Designing a helical minibinder for a bacterial ABM domain protein

The target is a bacterial protein containing an ABM domain, and the sequence used here may be just one domain of it.

Target sequence: MQISHDSGLCTVIVTVDGAPEHLAEAAEHASQGLRRFAGFPGFVAGATHRSADGARLVQYLQWRSEADHQACMADPSWAADPSSQRFMAQMQAGEIAVDVRVYTVAAQAEGE

The binding site lies toward the target's C-terminal end, where helices sit beside a beta strand. The binder is a 75-residue minibinder with two helices joined by a loop.

Starting binder sequence: QIFSIFRKSKKGSKSRRKLREELRKYESQFKKALKILKKFEKNGAPPSAIRFIKQFLKQLLVLIKKIKKKIAKLQ

Here is the predicted structure of the unmutated complex.
Amino acid sequence: MQISHDSGLCTVIVTVDGAPEHLAEAAEHASQGLRRFAGFPGFVAGATHRSADGARLVQYLQWRSEADHQACMADPSWAADPSSQRFMAQMQAGEIAVDVRVYTVAAQAEGE
Amino acid sequence: QIFSIFRKSKKGSKSRRKLREELRKYESQFKKALKILKKFEKNGAPPSAIRFIKQFLKQLLVLIKKIKKKIAKLQ
């Protein structure tokens, strides 16, 4: 994954907290989501991260603009996906807690 | 299925039944998601979690509206 310092880029970070046994399914949903994001206009890059203790997933996404991100999230195909429906069921049961926030890149450095 | 020259009224009845089944499925999911939203609002869930559920509800409304439109065209 590459982090770009283009001031126009929209960064979206999704955090999913839960017991490790509940996060296995959420991780699969997130992986499928990455492949689908690539099919939408304006997607730049993304990665899903797992915490060392297994109790948190973090999905980092970059979009060319906030409008591109919003257009992707507005697409009804997400709600038609059984994986999304199971994800909502996990939220309802209290098995996972989801946070989604939007950012701009404030600073960046690259390694060799 | 999008044939240029004529309607498929008999095939439309089978297609309508499948669309009605989908409609019931999404209406059920909408009710479930709305229940989650109300619970989260009552319990003071973080704004980002509430926004996530509202986005899912919006996606469902689009699907429901599209399916109802398709069913109407088959009548």

At the outset, the binder's second helix makes most of the contacts, running from target D99 past the hydrophobic side chains of target F87, M88 and M91 to target M73, P76, A79 and A80. The first helix contributes Y26, I36 and F40. Nothing here is measured in a laboratory: structures and outcomes alike are computed. Each variant is made from the best design so far, called the incumbent, and compared with it. All mutations are in the binder, and target residues are identified as such.

What happens when F56L replaces an aromatic ring in the second helix with leucine?

Prediction: A large loss. F56 rests against target A79 and M88, whereas the leucine variant cannot be placed on the target with confidence. Leucine is still hydrophobic, but it probably lacks the reach and broad face needed to span the two residues. The starting design remains the incumbent.

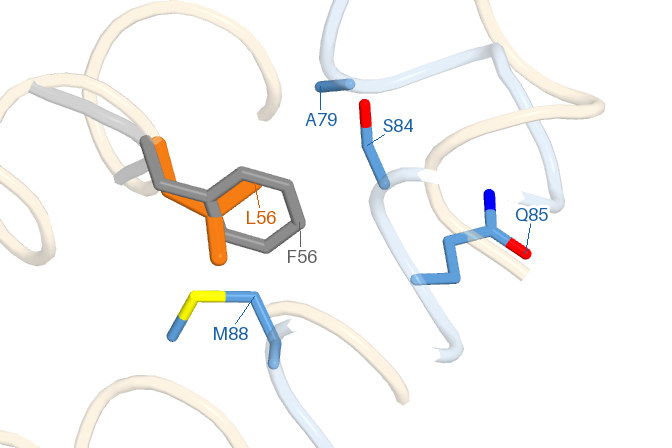
F56L, laid onto the earlier design's pose near target A79, S84, Q85 and M88, with the old side chain gray, the new one orange and target residues blue. Dashes in these pictures mark polar contacts in a single prediction; some don't hold up in repeat predictions, and the text doesn't count them.

How does the design respond to K25Y, in the first helix?

Prediction: Essentially no change. K25 has no lasting contact, and tyrosine forms a hydrogen bond to target Q85. Binder Q59 also meets target W78, while I36 loses target M88. These changes may offset each other, or an exposed hydrogen bond may be worth little because water offers the same bonding. K25 stays.

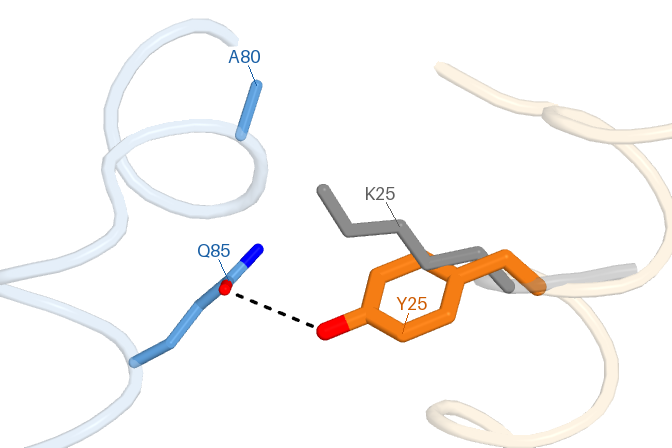
K25Y with target A80 and Q85.

What does P46S do in the loop between the helices?

Prediction: This is a gain. Proline makes no consistent contact, and serine only grazes target V98. Nearby, however, binder S48 acquires a hydrogen bond to the backbone of target V100, and farther away Q59 settles against target W78. Removing proline's rigid ring plausibly lets the loop fit the target strand more closely. P46S enters the incumbent.

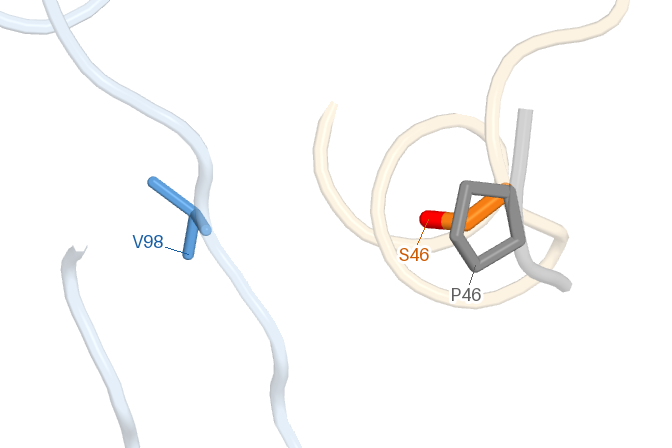
P46S with target V98.

What follows from I53F, which enlarges a hydrophobic residue in the second helix?

Prediction: A loss follows. I53 lies against target M88 and M91, and phenylalanine keeps both while also reaching target Q92. The contacts alone do not explain the result, though the rigid ring may crowd a space that isoleucine already fills. I53 is retained.

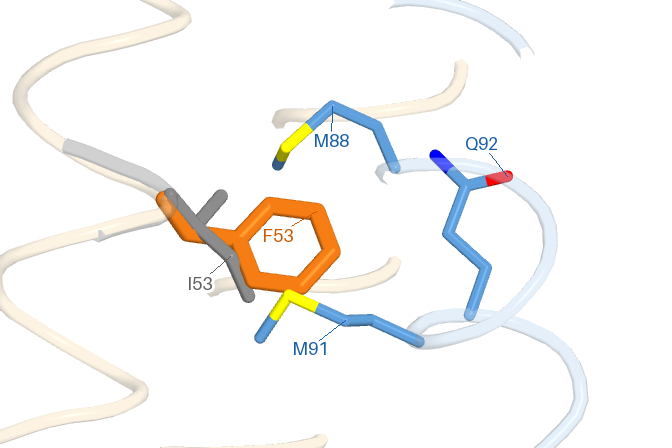
I53F with target M88, M91 and Q92.

Does I36L, a change of shape at constant size, matter in the first helix?

Prediction: Yes, it brings a gain. Isoleucine touches target M88 and Q92, while leucine touches target M91 and Q92. Binder Q29 also forms a hydrogen bond to target Q85. Leucine branches farther from the backbone and generally suits a helix better, and either feature could help it sit against the methionine. I36L is carried forward.

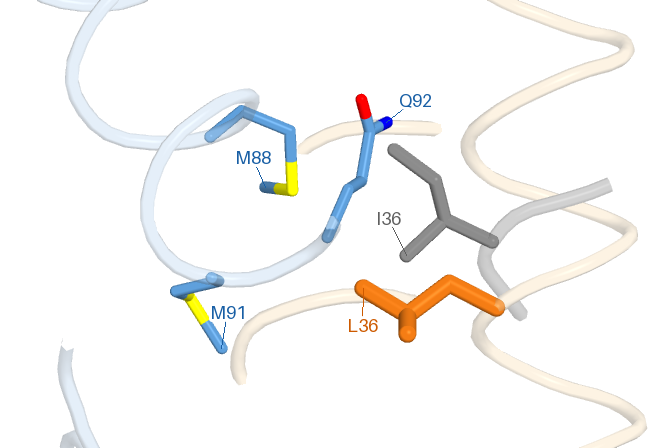
I36L with target M88, M91 and Q92.

How does L60F fare, farther along the second helix?

Prediction: The loss is large. Both side chains contact target A79, but the surroundings shift. Binder F52 trades target M88 for M73, S48 moves its packing from target D99 to V100, and Q55 loses its hydrogen bond to the target M73 backbone. F40 gains contact with target M91. The larger ring may be pushing the helix out of its preferred position. L60 stays.

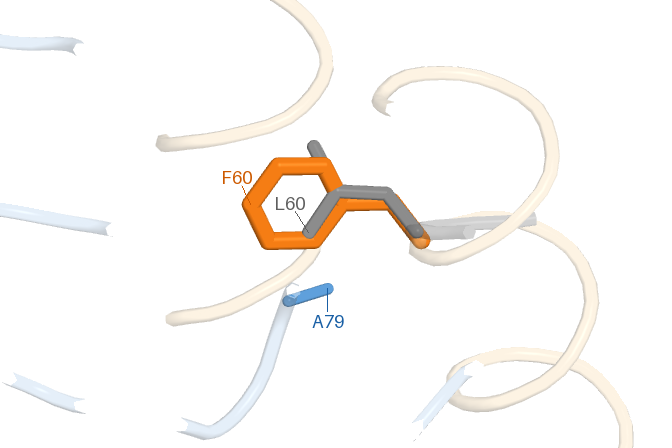
L60F with target A79.

What is the effect of S48A, which removes a hydroxyl near the start of the second helix?

Prediction: The variant scores a gain. S48 hydrogen-bonds to target D99 and the backbone of V100, whereas alanine nestles against target V100 and R101. Binder S46 takes over both hydrogen bonds, and F40 gains contact with target M91, although Q29 and Q55 lose their bonds to target Q85 and M73. A small, helix-friendly side chain seems to fit well here while its neighbor satisfies the polar groups. S48A joins the incumbent.

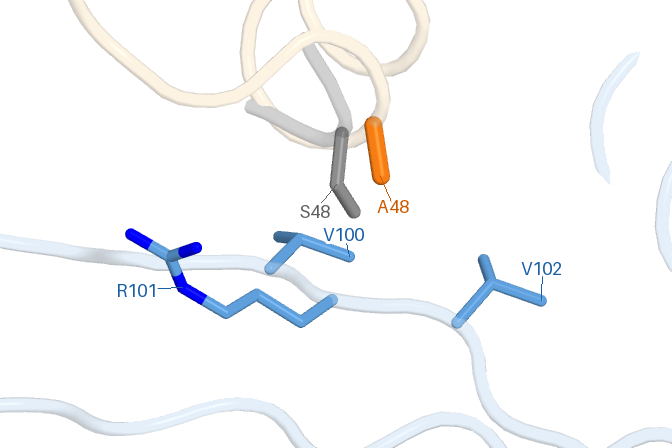
S48A with target V100, R101 and V102, the old binder laid onto the new pose.

What happens with F56I, which puts a beta-branched side chain in place of the ring?

Prediction: A loss. Isoleucine keeps target M88 but no longer reaches target A79. Binder F52 slips off target F87 and M88 toward V100, and Q59 loses target D75, while L36 picks up target M88. Together with F56L, this suggests that the ring both spans the surface and supports its neighbors in a way these smaller side chains cannot. F56 is kept.

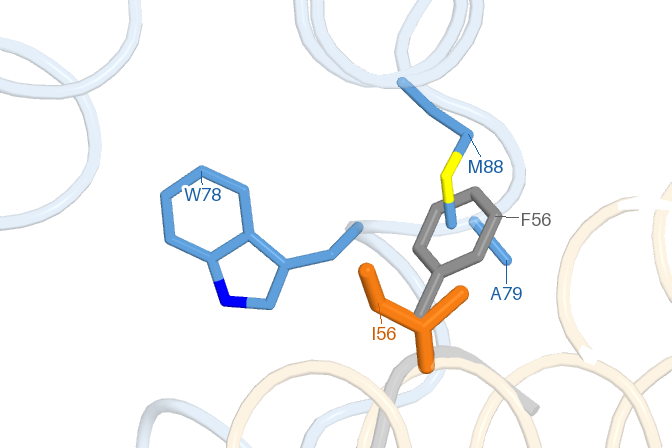
F56I with target W78, A79 and M88.

How does K39R, an exchange of positive side chains in the first helix, affect the design?

Prediction: The design stays about level. Lysine has no persistent partner, while arginine hydrogen-bonds to the backbone of target M91 and Q92. The cost of immobilizing a long side chain and removing its water may cancel the benefit. The incumbent keeps K39.

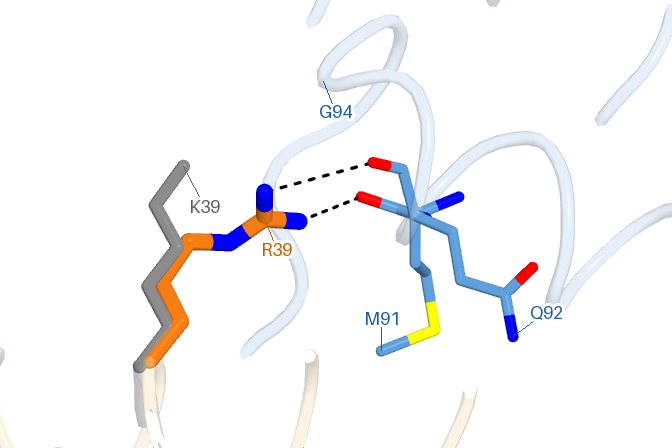
K39R with target M91, Q92 and G94.

What does K25Y do now that the incumbent carries P46S, I36L and S48A?

Prediction: Again there is no real change. K25 now brushes target Q85, and tyrosine both packs against that residue and hydrogen-bonds to it. Binder Q29 loses its own packing there, so one contact may simply be replacing another. The mutation is not adopted.

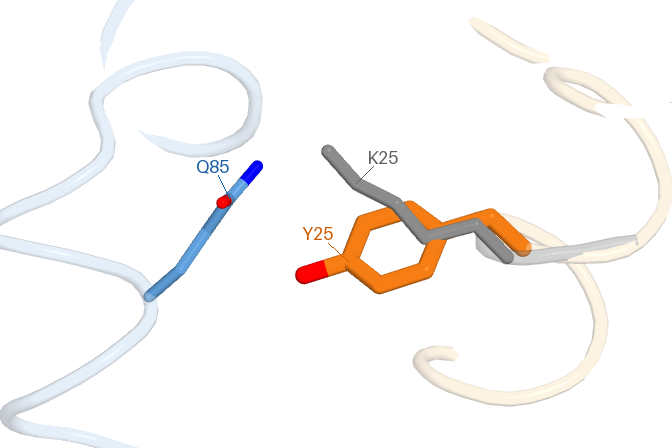
K25Y with target Q85.

What comes of K32T/Q59F, with one mutation in each helix?

Prediction: The pair gives a large loss, with no reliable placement on the target. In the incumbent, K32 lies against target Q92. Q59 hydrogen-bonds to the backbone of target M73 and A79 and packs against target D75, P76 and W78. Phenylalanine cannot make those bonds, which makes it a plausible cause, but the shorter threonine could also contribute and neither mutation is tested alone. Both are discarded.

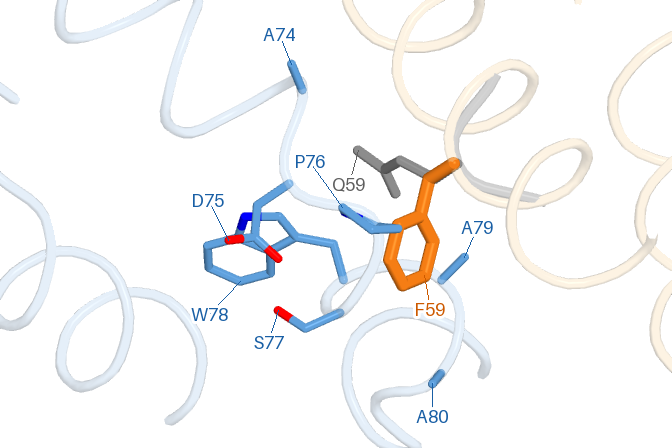
Q59F, laid onto the earlier design's pose near target A74, D75, P76, S77, W78, A79 and A80.

How does A48I, adding hydrophobic bulk beside the target strand, turn out?

Prediction: It turns out to be a large loss. Alanine contacts target V100 and R101, while isoleucine contacts target D99 and V100. Binder S46 loses its bond to the target V100 backbone and its packing on R101, and I53 leaves target M88, although Q29 regains its bond to target Q85. Serine is accommodated at position 48 and alanine does better, so isoleucine probably holds the loop too far from the strand. A48 remains.

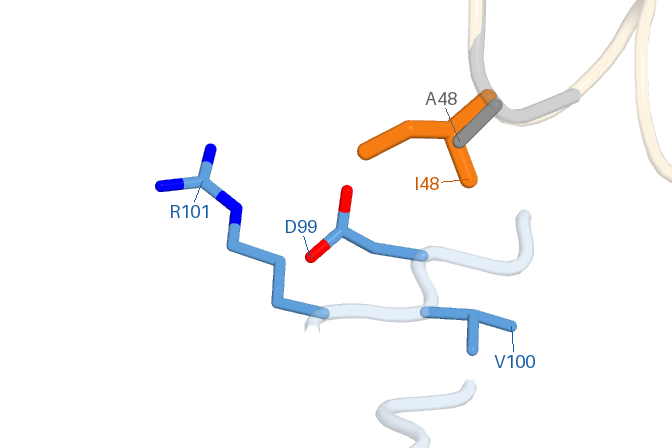
A48I with target D99, V100 and R101, the old binder laid onto the new pose.

What about S9E, which adds a negative charge early in the first helix?

Prediction: The effect is neutral. Neither serine nor glutamate makes a sustained contact with the target, as expected for a position away from the interface. The incumbent is unchanged.

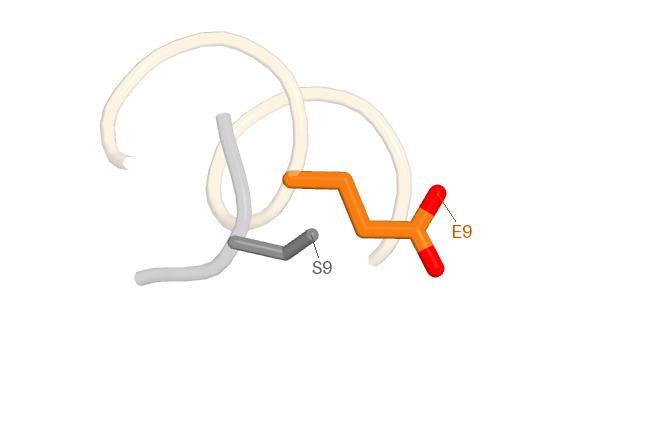
S9E, with no target residue close enough to be drawn.

What results from F40W/A49E, on either side of the loop?

Prediction: A large loss results. Tryptophan still contacts target M91, as F40 does. A49 sits against target V100, but glutamate only skims target A97 and V98. Binder S46 loses its hydrogen bonds to target D99 and V100, and L36 loses target M91. A carboxylate may be unwelcome near the acidic target D99 and the strand's carbonyls, or the bigger ring may displace its neighbors. The two effects cannot be separated, and neither mutation is kept.

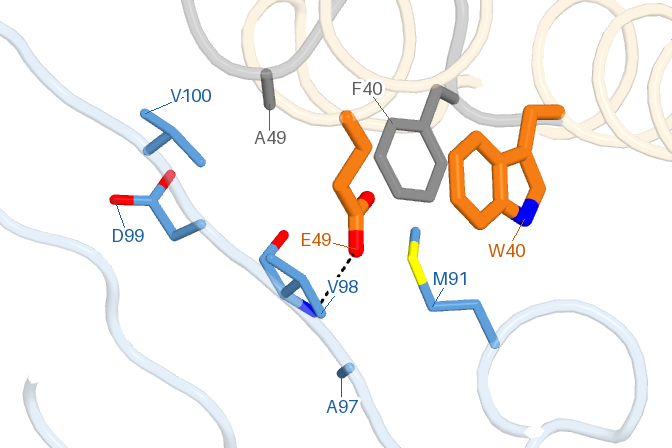
F40W/A49E with target M91, A97, V98, D99 and V100.

How does the second helix respond to Q55R?

Prediction: With a large loss. Glutamine and arginine both lie against target M73, yet binder Q59 loses target D75, and the more distant S46 loses its bond to the target V100 backbone and its contact with R101. The longer, charged side chain may shift the whole helix, though the local contacts do not show why. Q55 is retained.

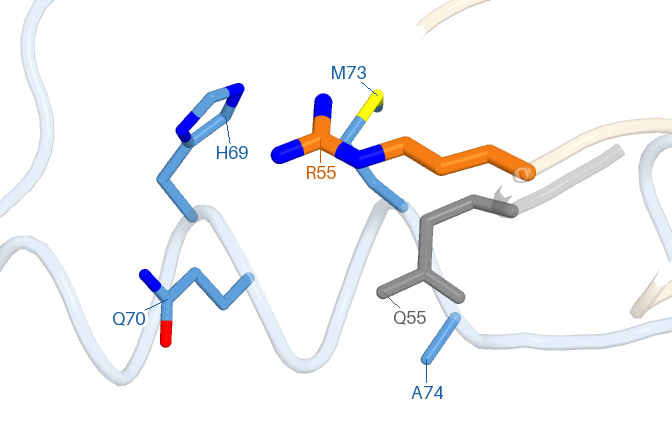
Q55R with target H69, Q70, M73 and A74.

What does Y26R do in the first helix?

Prediction: It incurs a loss. Tyrosine covers target A80, whereas arginine instead hydrogen-bonds to the backbone of target A79. Binder Q29 exchanges packing on target Q85 for a hydrogen bond, and Q59 loses target D75. A ring over the small hydrophobic surface of alanine appears more useful than the new polar contact. Y26 stays.

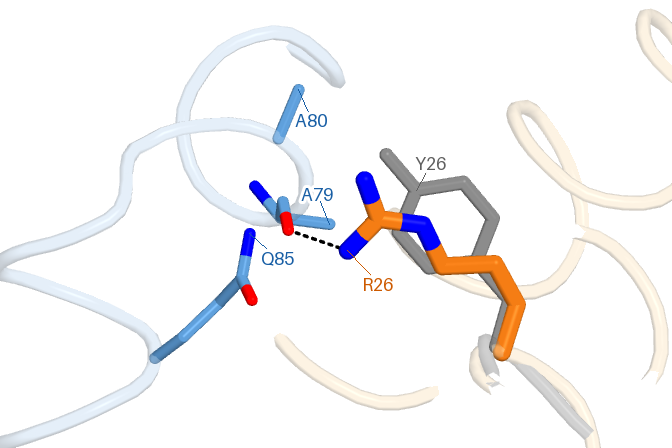
Y26R with target A79, A80 and Q85.

What happens when F40Y/A49T adds a hydroxyl on either side of the loop?

Prediction: Together they produce a gain. Tyrosine preserves the contact of F40 with target M91 and adds a hydrogen bond to the backbone of target V98. Where alanine packs against target V100, threonine hydrogen-bonds to its backbone. Binder I53 moves from target M88 to M91, S46 gives up its bond to target D99, and A48 loses target R101. Neutral hydroxyls plausibly suit the strand's available backbone groups, but neither mutation can be credited alone. Both enter the incumbent.

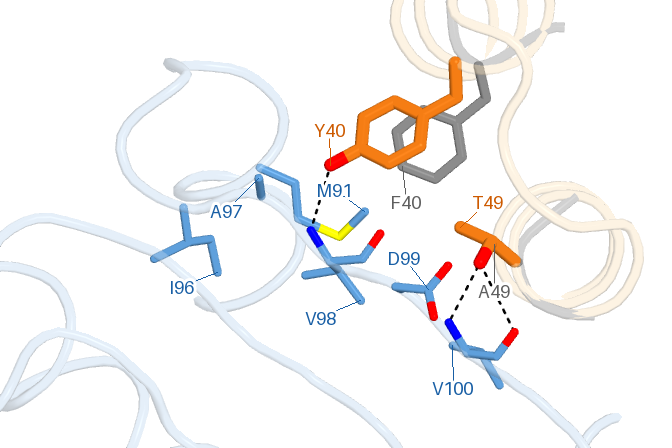
F40Y/A49T with target M91, I96, A97, V98, D99 and V100.

How does K39R behave with tyrosine next to it at position 40?

Prediction: It makes no appreciable difference. As before, lysine has no stable contact and arginine reaches the backbone of target M91 and Q92. The same result in both settings suggests that these peripheral hydrogen bonds add little. K39 is left in place.

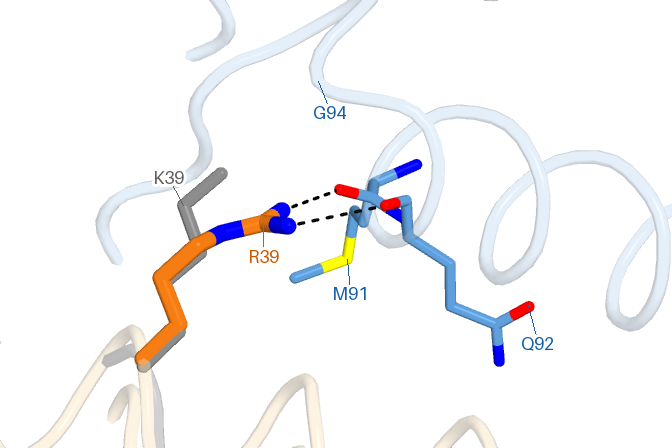
K39R with target M91, Q92 and G94.

What is the effect of L63I, toward the far end of the second helix?

Prediction: Neither a gain nor a loss. Leucine and isoleucine both rest against target A79 and A80, and this shallow surface apparently accepts either branching pattern. The incumbent keeps L63.

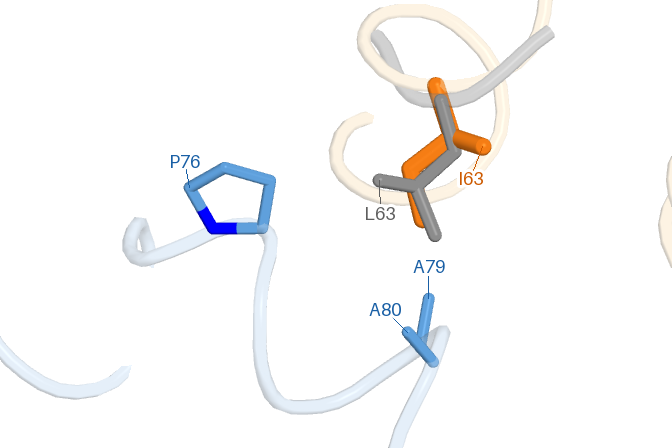
L63I with target P76, A79 and A80.

The best design overall is the incumbent established by F40Y/A49T. It carries I36L/F40Y/P46S/S48A/T49 in place of the starting residues, the last of these from A49T, and shows a large predicted gain over the start, with a confidently modelled interface.

Final binder sequence: QIFSIFRKSKKGSKSRRKLREELRKYESQFKKALKLLKKYEKNGASPATIRFIKQFLKQLLVLIKKIKKKIAKLQ

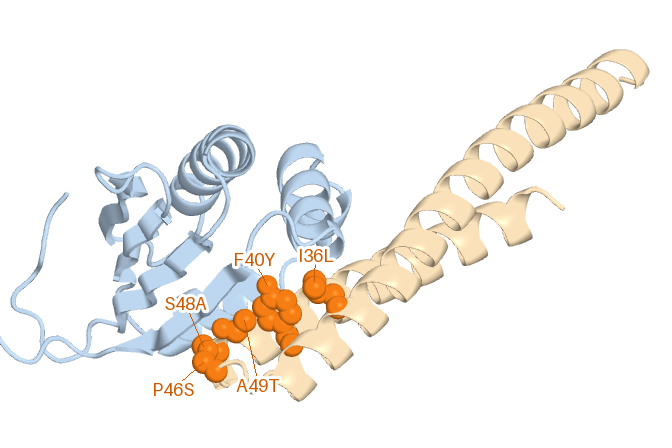
The whole final complex, with the target pale blue, the binder pale orange and the side chains that differ from the start as orange spheres.

For this target, the predictions favor a closely fitted hydrophobic center. Binder F52, which is never mutated, contacts target M73, F87, M88, M91 and V100, and F56 bridges target A79 and M88. Position 56 does best with its aromatic ring, while positions 53 and 60 do better with isoleucine and leucine, respectively, than with phenylalanine. Leucine is preferred to isoleucine at 36, against target M91 and Q92, and either serves at 63.

Along the target strand, the predictions favor serine at binder position 46, a small alanine at 48, and the pairing of Y40 with T49, an arrangement that offers hydroxyls to the backbone of target V98 and V100. Toward the other end of the site, they favor keeping Y26 and Q55 over arginine. Q59 also looks worth preserving for its bonds to the backbone of target M73 and A79, although it is only changed as part of a pair.

The changes to avoid, on these predictions, are a smaller aliphatic residue at 56, extra bulk at 48, 53 or 60, and the combinations K32T/Q59F and F40W/A49E. Added hydrogen bonds from peripheral positions 25 and 39 bring no predicted benefit, so a new contact is best judged by what it does to the fit around it.